# How does a nanobody grip the histidine face of HPr?

What stands out on this surface? A histidine, sitting among small and greasy side chains with an arginine close by. The target is the phosphocarrier protein HPr from Actinomycetes, which carries a phosphate group on that histidine during bacterial sugar uptake. The binder is a nanobody, a single antibody domain that reaches its target mainly through three loops, CDR1 to CDR3. All structures and outcomes below are computed; none is measured.

Target sequence: MAERKVSVTSEVGLHARPAATFVQTAAKAPFDVTVAKAGGQPVNAKSILSVLALDVRQGESIVIRADGDGAEELLDQLAQIASAS

Starting nanobody: QVQLQESGGGSVQAGGSLRLSCVASGSTFSILFVDWYRQAPGKQRELVAGIIFNGRTYYGDFVKGRFTISRDNAKNTVYLQMDSLKPEDTAVYYCAAWDLKRLRTDPNYWGHGTQVTVSS

Predicted complex (target, then binder):
């Protein structure tokens, strides 16, 4: 099980292009990927509706989890998306 | 398919207000969110504001409470109320929409843009 805690620095949090890019990137993985706000319940990172429902704003932290070959590389990509503006 | 039509642009003095409209037509039931972007000559396009299917909104940092995005579902229209306008807000403003059924990393639909000009 790989895990990454990320401070979301994107200007719009995890909405608009960052959210769409995040979900599309997660959807390419052949294994499950979850995302949660810090202290919150995880949701399917491959579901745009679930990710938008988290309502992650700039400055909040998320925890991303995945298990499988290439999970660490995927989490690096997702962390970078959440951190970009 | 979805078509977006912006309106409400024009010229205004600094400190003034404008209200932009984005009317959506066609098969709009699966639209996830609608954004406003702007682009000034020689600059990159930047996000102004957006509104999600559940009514939640978000704004670019430069907005600082001056603009308000809202929606009228009965008219399939998204509005951008722009108050306290500055010359730096001069740009072409575009609305764009994201479709649940065809999710991409870029908006699926774009309007043609409406010019906003703010004189000092």
């Amino acid at each position: 099980m790989a895990e990454r805690k990320v401070s979301v620095t994107s200007e719009v949090g995890l909405h608009a292009r960052p959210a769409a890019t995040f979900v599309q990137t997660a959807a390419k993985a052949p294994f499950d990927v979850t995302v949660a706000k810090a202290g919150g319940q995880p949701v399917n990172a491959k579901s745009i509706l679930s990710v938008l429902a988290l309502d992650v704003r700039q400055g909040e932290s998320i925890v991303i989890r995945a298990d499988g070959d290439g999970a660490e590389e995927l989490l690096d990509q997702l962390a970078q998306i959440a951190s970009a503006s | 398919q979805v078509q977006l039509q912006e309106s409400g642009g024009g010229s205004v003095q600094a400190g003034g207000s404008l209200r932009l409209s984005c009317v959506a037509s066609g098969s709009t039931f699966s639209i996830l969110f609608v954004d406003w972007y702007r682009q000034a000559p020689g600059k990159q396009r930047e996000l102004v504001a957006g509104i999600i299917f559940n009514g939640r909104t978000y704004y670019g940092d430069f907005v600082k409470g001056r603009f308000t995005i809202s929606r009228d579902n009965a008219k399939n229209t998204v509005y951008l109320q722009m108050d306290s306008l500055k010359p730096e807000d001069t740009a072409v403003y575009y609305c764009a929409a994201w479709d649940l059924k065809r999710l991409r990393t870029d908006p699926n639909y774009w309007g043609h843009g409406t010019q906003v000009t703010v004189s000092s």

Residues are numbered sequentially along each chain. The histidine is His15 of the target. Around it lie Val12, Ala16 and Arg17, with a greasy patch of Ile48, Leu49 and Leu52 further along. Each round tests one or more substitutions on the parent sequence, meaning the best design so far.

## 1. Phe33Met

What happens when the CDR1 aromatic Phe33 becomes methionine?

Result: Phe33Met is predicted to bind much more tightly, and it joins the parent sequence. Phe33 packs against the target's Ala16 and Leu52, and Met33 keeps both contacts. Nearby, the binder's Phe53 now also reaches Leu52 and its Leu100 reaches Leu49, while Thr105 loses a backbone hydrogen bond to Arg17. A likely reason is that flexible methionine fills this greasy spot without needing a rigid ring.

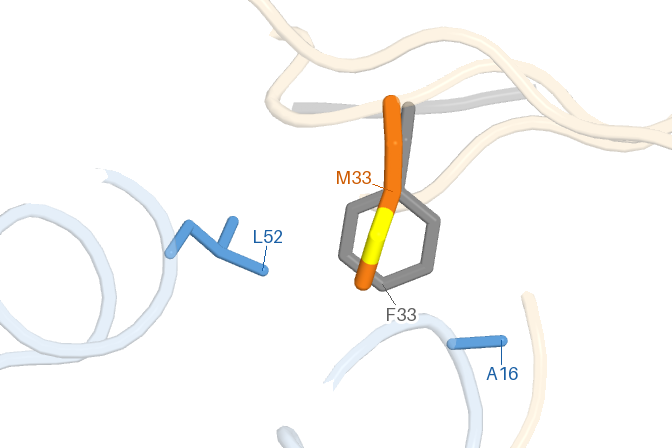
Phe33Met beside the target's Ala16 and Leu52, with the old side chain in gray, the new one in orange and target residues in blue. Here and below, any dashes link polar atoms that lie close in one sampled model; some don't hold up in repeat predictions, and the text doesn't count them.

## 2. Met33Trp, Phe53Leu and Thr105Val

Can position 33 take a large aromatic while Phe53 in CDR2 and Thr105 in CDR3 also change?

Result: the trio is predicted to be very harmful, so the parent sequence stays. In the parent, Met33 touches Ala16 and Leu52, Phe53 covers Leu49 and Leu52, and Thr105 rests on Thr21. The variant's placement on the target is too uncertain to read new contacts. Tryptophan may be too bulky for position 33, but the three substitutions cannot be separated.

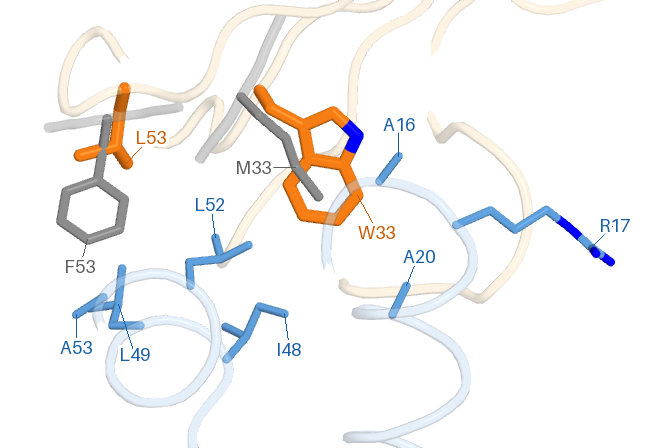
Met33Trp and Phe53Leu near the target's Ala16, Ile48, Leu49 and Leu52.

## 3. Ile52Met

Does methionine also suit Ile52, in CDR2?

Result: Ile52Met is expected to be a far weaker binder and is not kept. Ile52 packs on the target's Leu52; with methionine, the model no longer places the complex reliably. Both side chains are greasy, so polarity is not the issue. The longer methionine may simply fit poorly here.

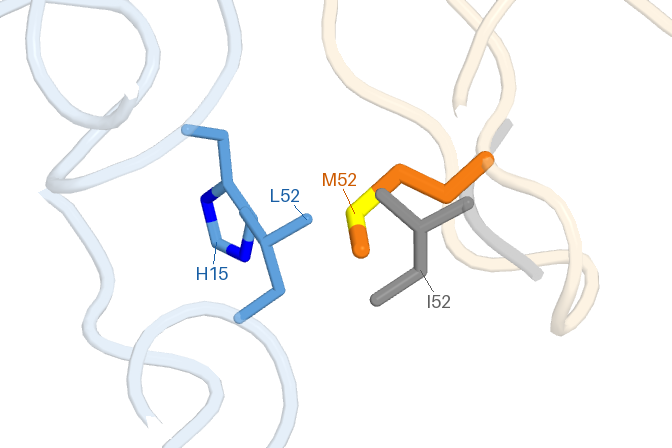
Ile52Met near the target's His15 and Leu52.

## 4. Thr28Ile, Phe29Ser and Leu32Ile

What do three substitutions in CDR1 do together?

Result: this combination is computed to be favorable, a plain improvement, and all three substitutions enter the parent sequence. Residues 28 and 29 have no steady contact with the target before or after. Leu32 packs on Ile48, Leu49 and Leu52, whereas Ile32 keeps only the first two. The contacts therefore do not explain the gain, and no single substitution can claim it.

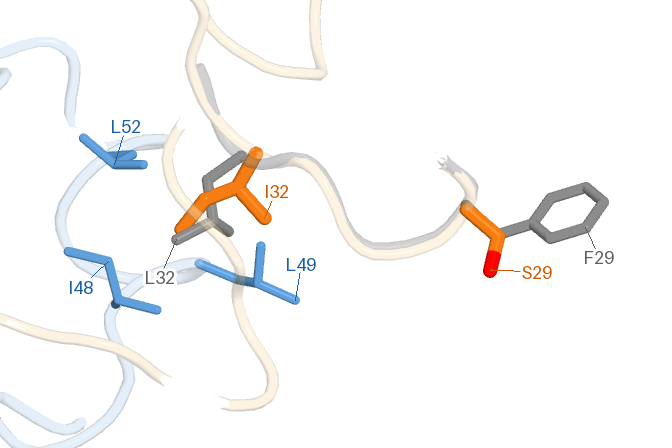
Leu32Ile and Phe29Ser, with the target's Ile48, Leu49 and Leu52.

## 5. Thr57Glu

Does a negative charge at Thr57, in CDR2, help beside the target's Arg57?

Result: Thr57Glu is predicted to be harmless, with no real change, and the parent sequence stands. The binder's residue 57 holds the target's Arg57 through a backbone hydrogen bond, which survives. The binder's Arg56 no longer sits close to that like-charged arginine, but Leu103 loses its packing on Val23. The bond probably persists because it does not use the side chain.

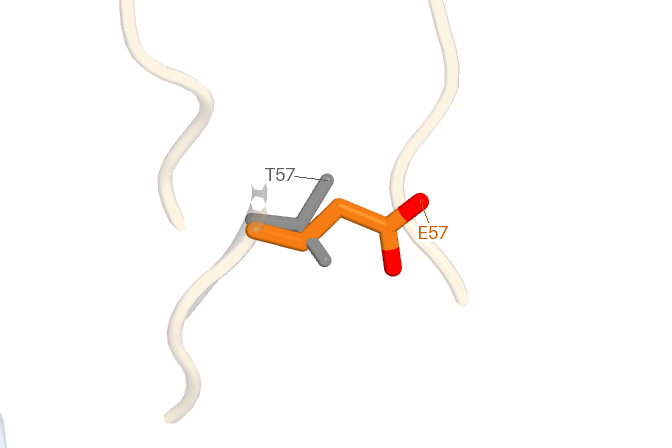
The Thr57Glu substitution in CDR2, with no target residue close enough to be drawn.

## 6. Thr57Ala, Leu100Met and Leu103Ser

What if Thr57 changes along with two leucines of CDR3?

Result: the triple variant is predicted to bind much more weakly and is dropped. In the parent, Leu100 packs on Leu49, while Leu103 packs on Val23, Gln24 and Ile48 and makes a backbone hydrogen bond to Gln24. No trustworthy pose emerges for the variant. Small, polar serine is a poor match for greasy neighbors, which may contribute, though the blame cannot be assigned.

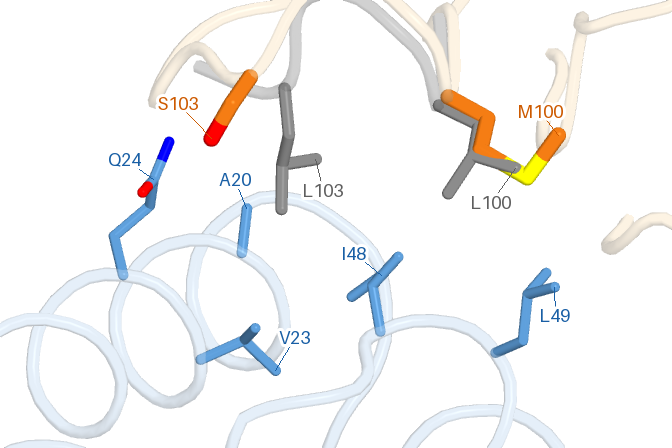
Leu103Ser and Leu100Met laid onto the parent's pose, near the target's Val23, Gln24, Ile48 and Leu49.

## 7. Phe53Ile, Tyr58Ile and Trp98Ile

Can isoleucine stand in for three aromatics at once, two in CDR2 and one in CDR3?

Result: the swap is computed to be highly unfavorable, and the parent sequence is retained. Phe53 covers Leu49 and Leu52, Tyr58 packs on Val12, His15 and Ala16, and Trp98 covers Ala16, Arg17 and Ala20. The variant has no dependable pose. Isoleucine is greasy but lacks a broad, flat ring, a plausible shared weakness; which loss matters most is unresolved.

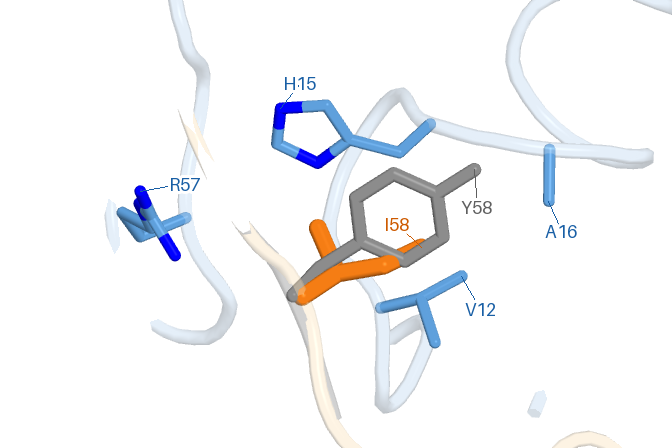
Tyr58Ile laid onto the parent's pose, near the target's Val12, His15, Ala16 and Arg57.

## 8. Thr57Asp

Does the shorter acid, aspartate, behave differently at position 57?

Result: no meaningful difference is predicted, so Thr57Asp counts as harmless but is not adopted. The backbone hydrogen bond to the target's Arg57 is there before and after. As with glutamate, the added negative charge brings no computed benefit, perhaps because the backbone does the work at this position.

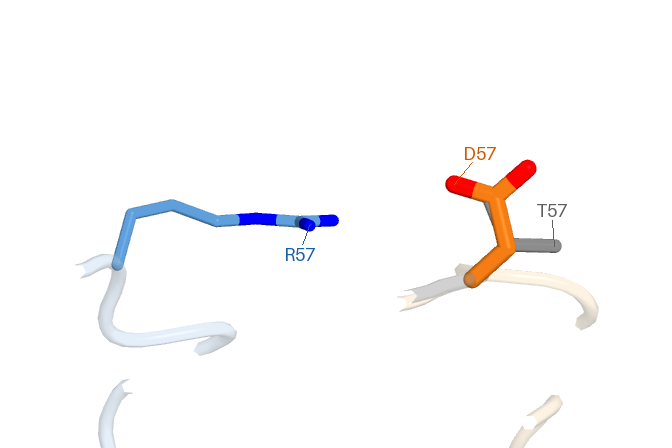
Thr57Asp beside the target's Arg57.

## 9. Ile52Ala

What if Ile52 is cut back to alanine?

Result: Ile52Ala is predicted to be harmless, about level with the parent sequence, which remains in place. Ile52 packs on the target's Leu52, and Ala52 makes no steady contact. The binder's Arg56 also moves out of the close range of Arg57, which carries the same charge. Small alanine probably avoids the poor fit suspected for methionine, and the lost packing seems dispensable.

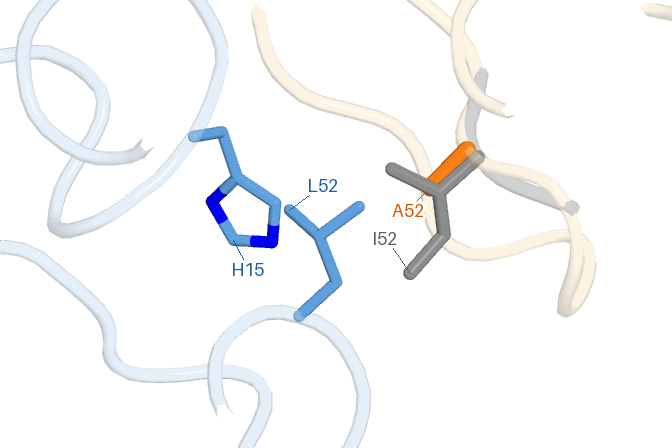
Ile52Ala near the target's His15 and Leu52.

## 10. Tyr58Pro

Can proline replace Tyr58?

Result: Tyr58Pro is expected to be a much weaker binder, and it is rejected. Tyr58 spans Val12, His15 and Ala16, but Pro58 touches only His15. Ile52 gains a contact with His15, yet the backbone hydrogen bonds from Thr57 to Arg57 and from Asp61 to Glu11 both vanish. Proline lacks the aromatic ring and stiffens the backbone, which likely disturbs its neighbors too.

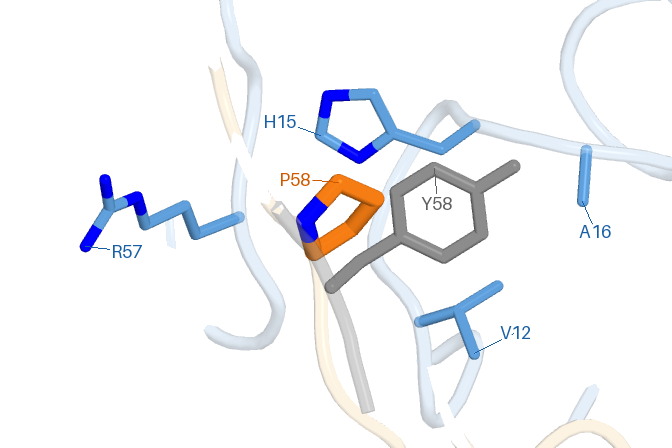
Tyr58Pro near the target's Val12, His15, Ala16 and Arg57.

## 11. Trp98Leu

How much does Trp98 matter when it changes alone?

Result: Trp98Leu is predicted to be very harmful, and the parent sequence holds. Trp98 packs on Ala16, Arg17 and Ala20; Leu98 has no steady contact with the target. The effect spreads, as Met33 loses Leu52 and Leu103 loses Val23. Leucine is probably too small to cover the area the large aromatic ring covers.

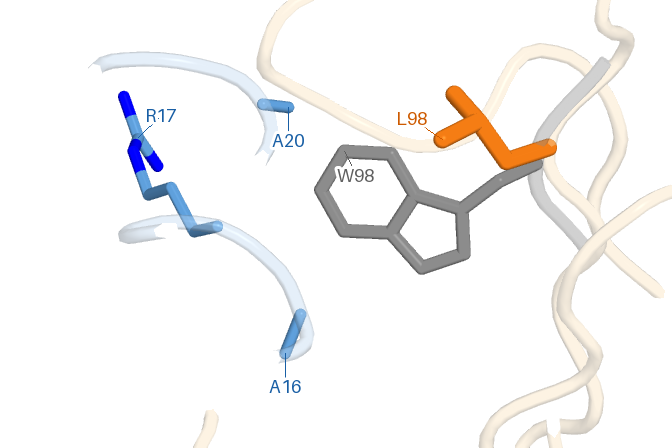
Trp98Leu near the target's Ala16, Arg17 and Ala20.

## 12. Ile52Leu, Thr57Asp and Leu103Asn

What happens when Thr57Asp returns with substitutions at 52 and 103?

Result: the set is computed to be strongly unfavorable and goes no further. The parent's Ile52 packs on Leu52, and its Leu103 sits against Val23, Gln24 and Ile48. The variant's pose is unreliable. Since Thr57Asp is harmless alone, suspicion falls on the other two or on the combination; polar asparagine is an unlikely partner for Val23 and Ile48.

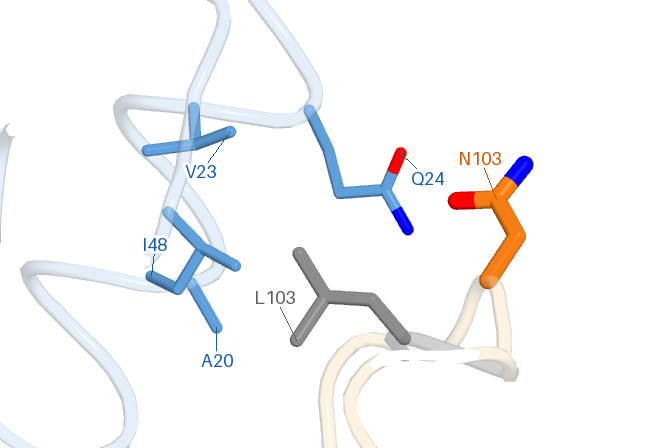
Leu103Asn laid onto the parent's pose, near the target's Val23, Gln24 and Ile48.

## 13. Tyr59Phe

Does Tyr59, in CDR2, need its hydroxyl group?

Result: apparently not, as Tyr59Phe is predicted to be harmless and performs about the same; the parent sequence is unchanged. Both side chains only graze Glu11 and Val12 at the edge of the interface. With so little contact, losing one polar group would be expected to matter little.

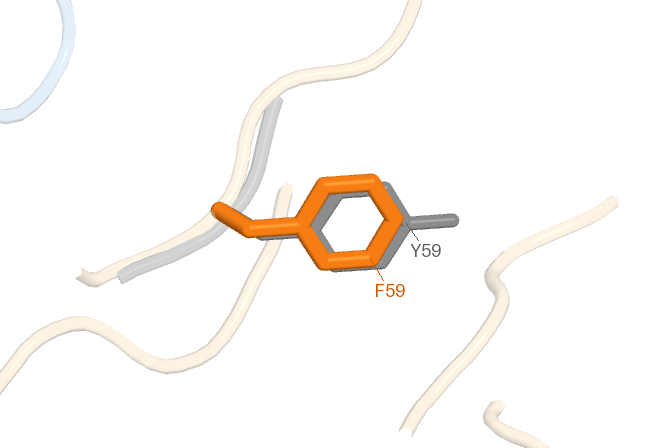
The Tyr59Phe substitution in CDR2, with no target residue close enough to be drawn.

## 14. Tyr58Ala, Tyr59His and Arg104Asp

What if Tyr58 shrinks to alanine while Tyr59 and Arg104, in CDR3, also change?

Result: the trio is predicted to bind far more weakly and is discarded. Ala58 keeps His15 but loses Val12 and Ala16. Residues 59 and 104 make only marginal contacts before and after, while Leu100 loses Leu49 and Leu103 loses Val23. Alanine's small size plausibly accounts for the contacts lost at 58, though not necessarily for the whole drop.

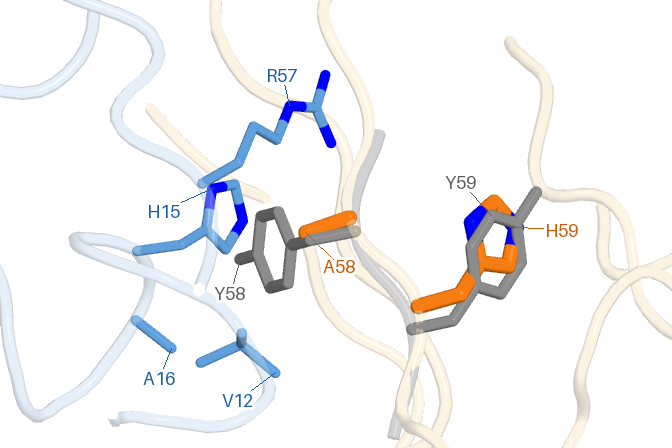
Tyr58Ala and Tyr59His near the target's Val12, His15, Ala16 and Arg57.

## 15. Phe53Leu, Asn54Tyr and Tyr58Glu

Can CDR2 absorb three substitutions, including a charge at position 58?

Result: the variant is expected to be a much weaker binder, so the parent sequence persists. Phe53 packs on Leu49 and Leu52, Asn54 lightly meets Ala53, and Tyr58 covers Val12, His15 and Ala16. No confident new arrangement is available. Charged glutamate seems ill suited to replace an aromatic beside Val12 and Ala16, but the changes remain entangled.

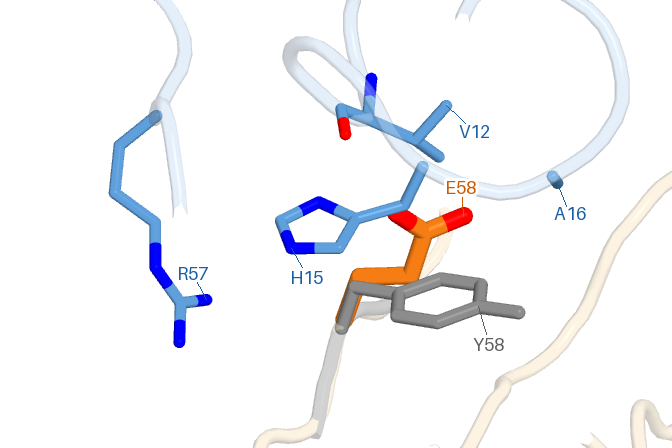
Tyr58Glu laid onto the parent's pose, near the target's Val12, His15, Ala16 and Arg57.

## 16. Tyr58Phe, Leu103Ile and Asp106Gly

Is a milder change at 58 tolerated alongside substitutions at 103 and 106 in CDR3?

Result: together they are predicted to be very harmful, and none is carried forward. Phe58 retains all of Tyr58's packing. Ile103 keeps its backbone hydrogen bond to Gln24 and its contact with Ile48, but no longer packs on Val23 or Gln24. Asp106 forms a salt bridge with Arg17, which uncharged glycine cannot make. That loss may weigh heavily, but it is not isolated.

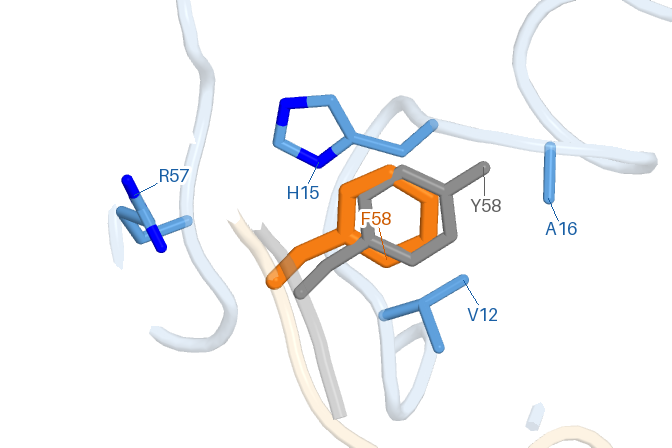
Tyr58Phe near the target's Val12, His15, Ala16 and Arg57.

## 17. Phe53Ala, Leu100Arg and Asp106Thr

What follows when Phe53, Leu100 and Asp106 all change?

Result: the combination is computed to be severely unfavorable, leaving the parent sequence as it was. Phe53 packs on Leu49 and Leu52, Leu100 on Leu49, and Asp106 pairs with Arg17. The variant's pose cannot be trusted. Placing a charged arginine where leucine meets leucine is a plausible problem, but the three effects cannot be told apart.

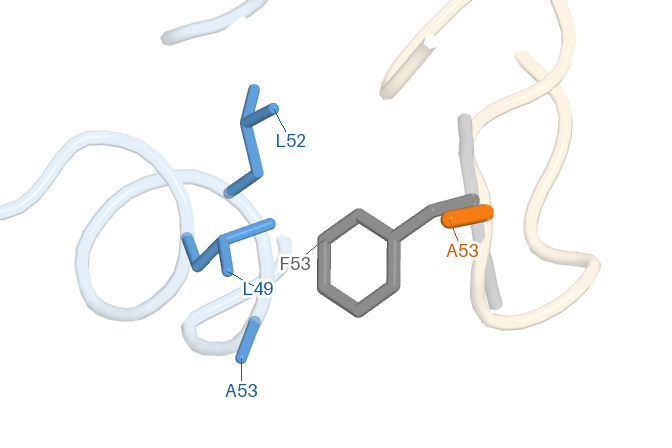
Phe53Ala near the target's Leu49, Leu52 and Ala53.

## Which design comes out on top?

The best design is the parent sequence set in round 4, carrying Thr28Ile, Phe29Ser, Leu32Ile and Phe33Met. It is predicted to bind much more tightly than the starting nanobody.

Final nanobody: QVQLQESGGGSVQAGGSLRLSCVASGSISSIIMVDWYRQAPGKQRELVAGIIFNGRTYYGDFVKGRFTISRDNAKNTVYLQMDSLKPEDTAVYYCAAWDLKRLRTDPNYWGHGTQVTVSS

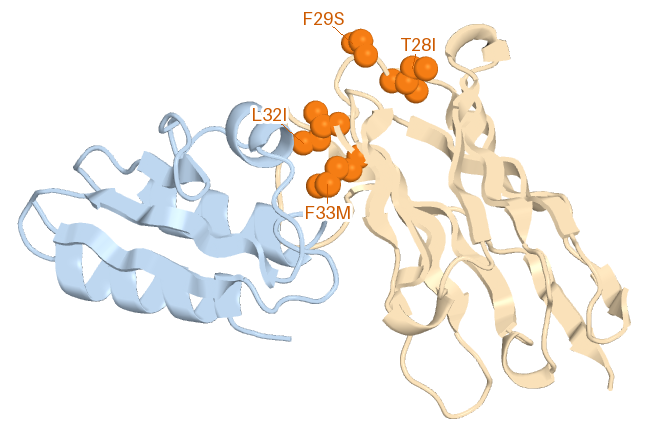
The whole final complex, with the target in pale blue, the binder in pale orange and the side chains that differ from the start as orange spheres.

## What does this target want from a binder?

The predictions favor a broad aromatic at 98, over Ala16, Arg17 and Ala20: leucine fails there alone, and isoleucine fails in company. They also favor tyrosine at 58, against Val12, His15 and Ala16. Proline fails there alone; alanine, isoleucine and glutamate appear only in losing combinations, and so does phenylalanine, despite keeping the contacts.

On the greasy patch, methionine at 33 is favored over phenylalanine, and isoleucine at 32 belongs to a helpful trio. Phe53, Leu100 and Leu103 are best left greasy and unchanged, although their replacements were only tested in groups. At 52, isoleucine or alanine is acceptable, but methionine is not.

For charge, keeping Asp106 opposite Arg17 looks prudent, though not proven separately. Arg56, which forms a salt bridge with Asp55, was never varied. Positions 57 and 59 are more forgiving: aspartate or glutamate at 57 and phenylalanine at 59 change little. What to avoid, on these predictions, is shrinking the aromatics at 58 and 98, and, more tentatively, putting polar or charged groups against the greasy patch.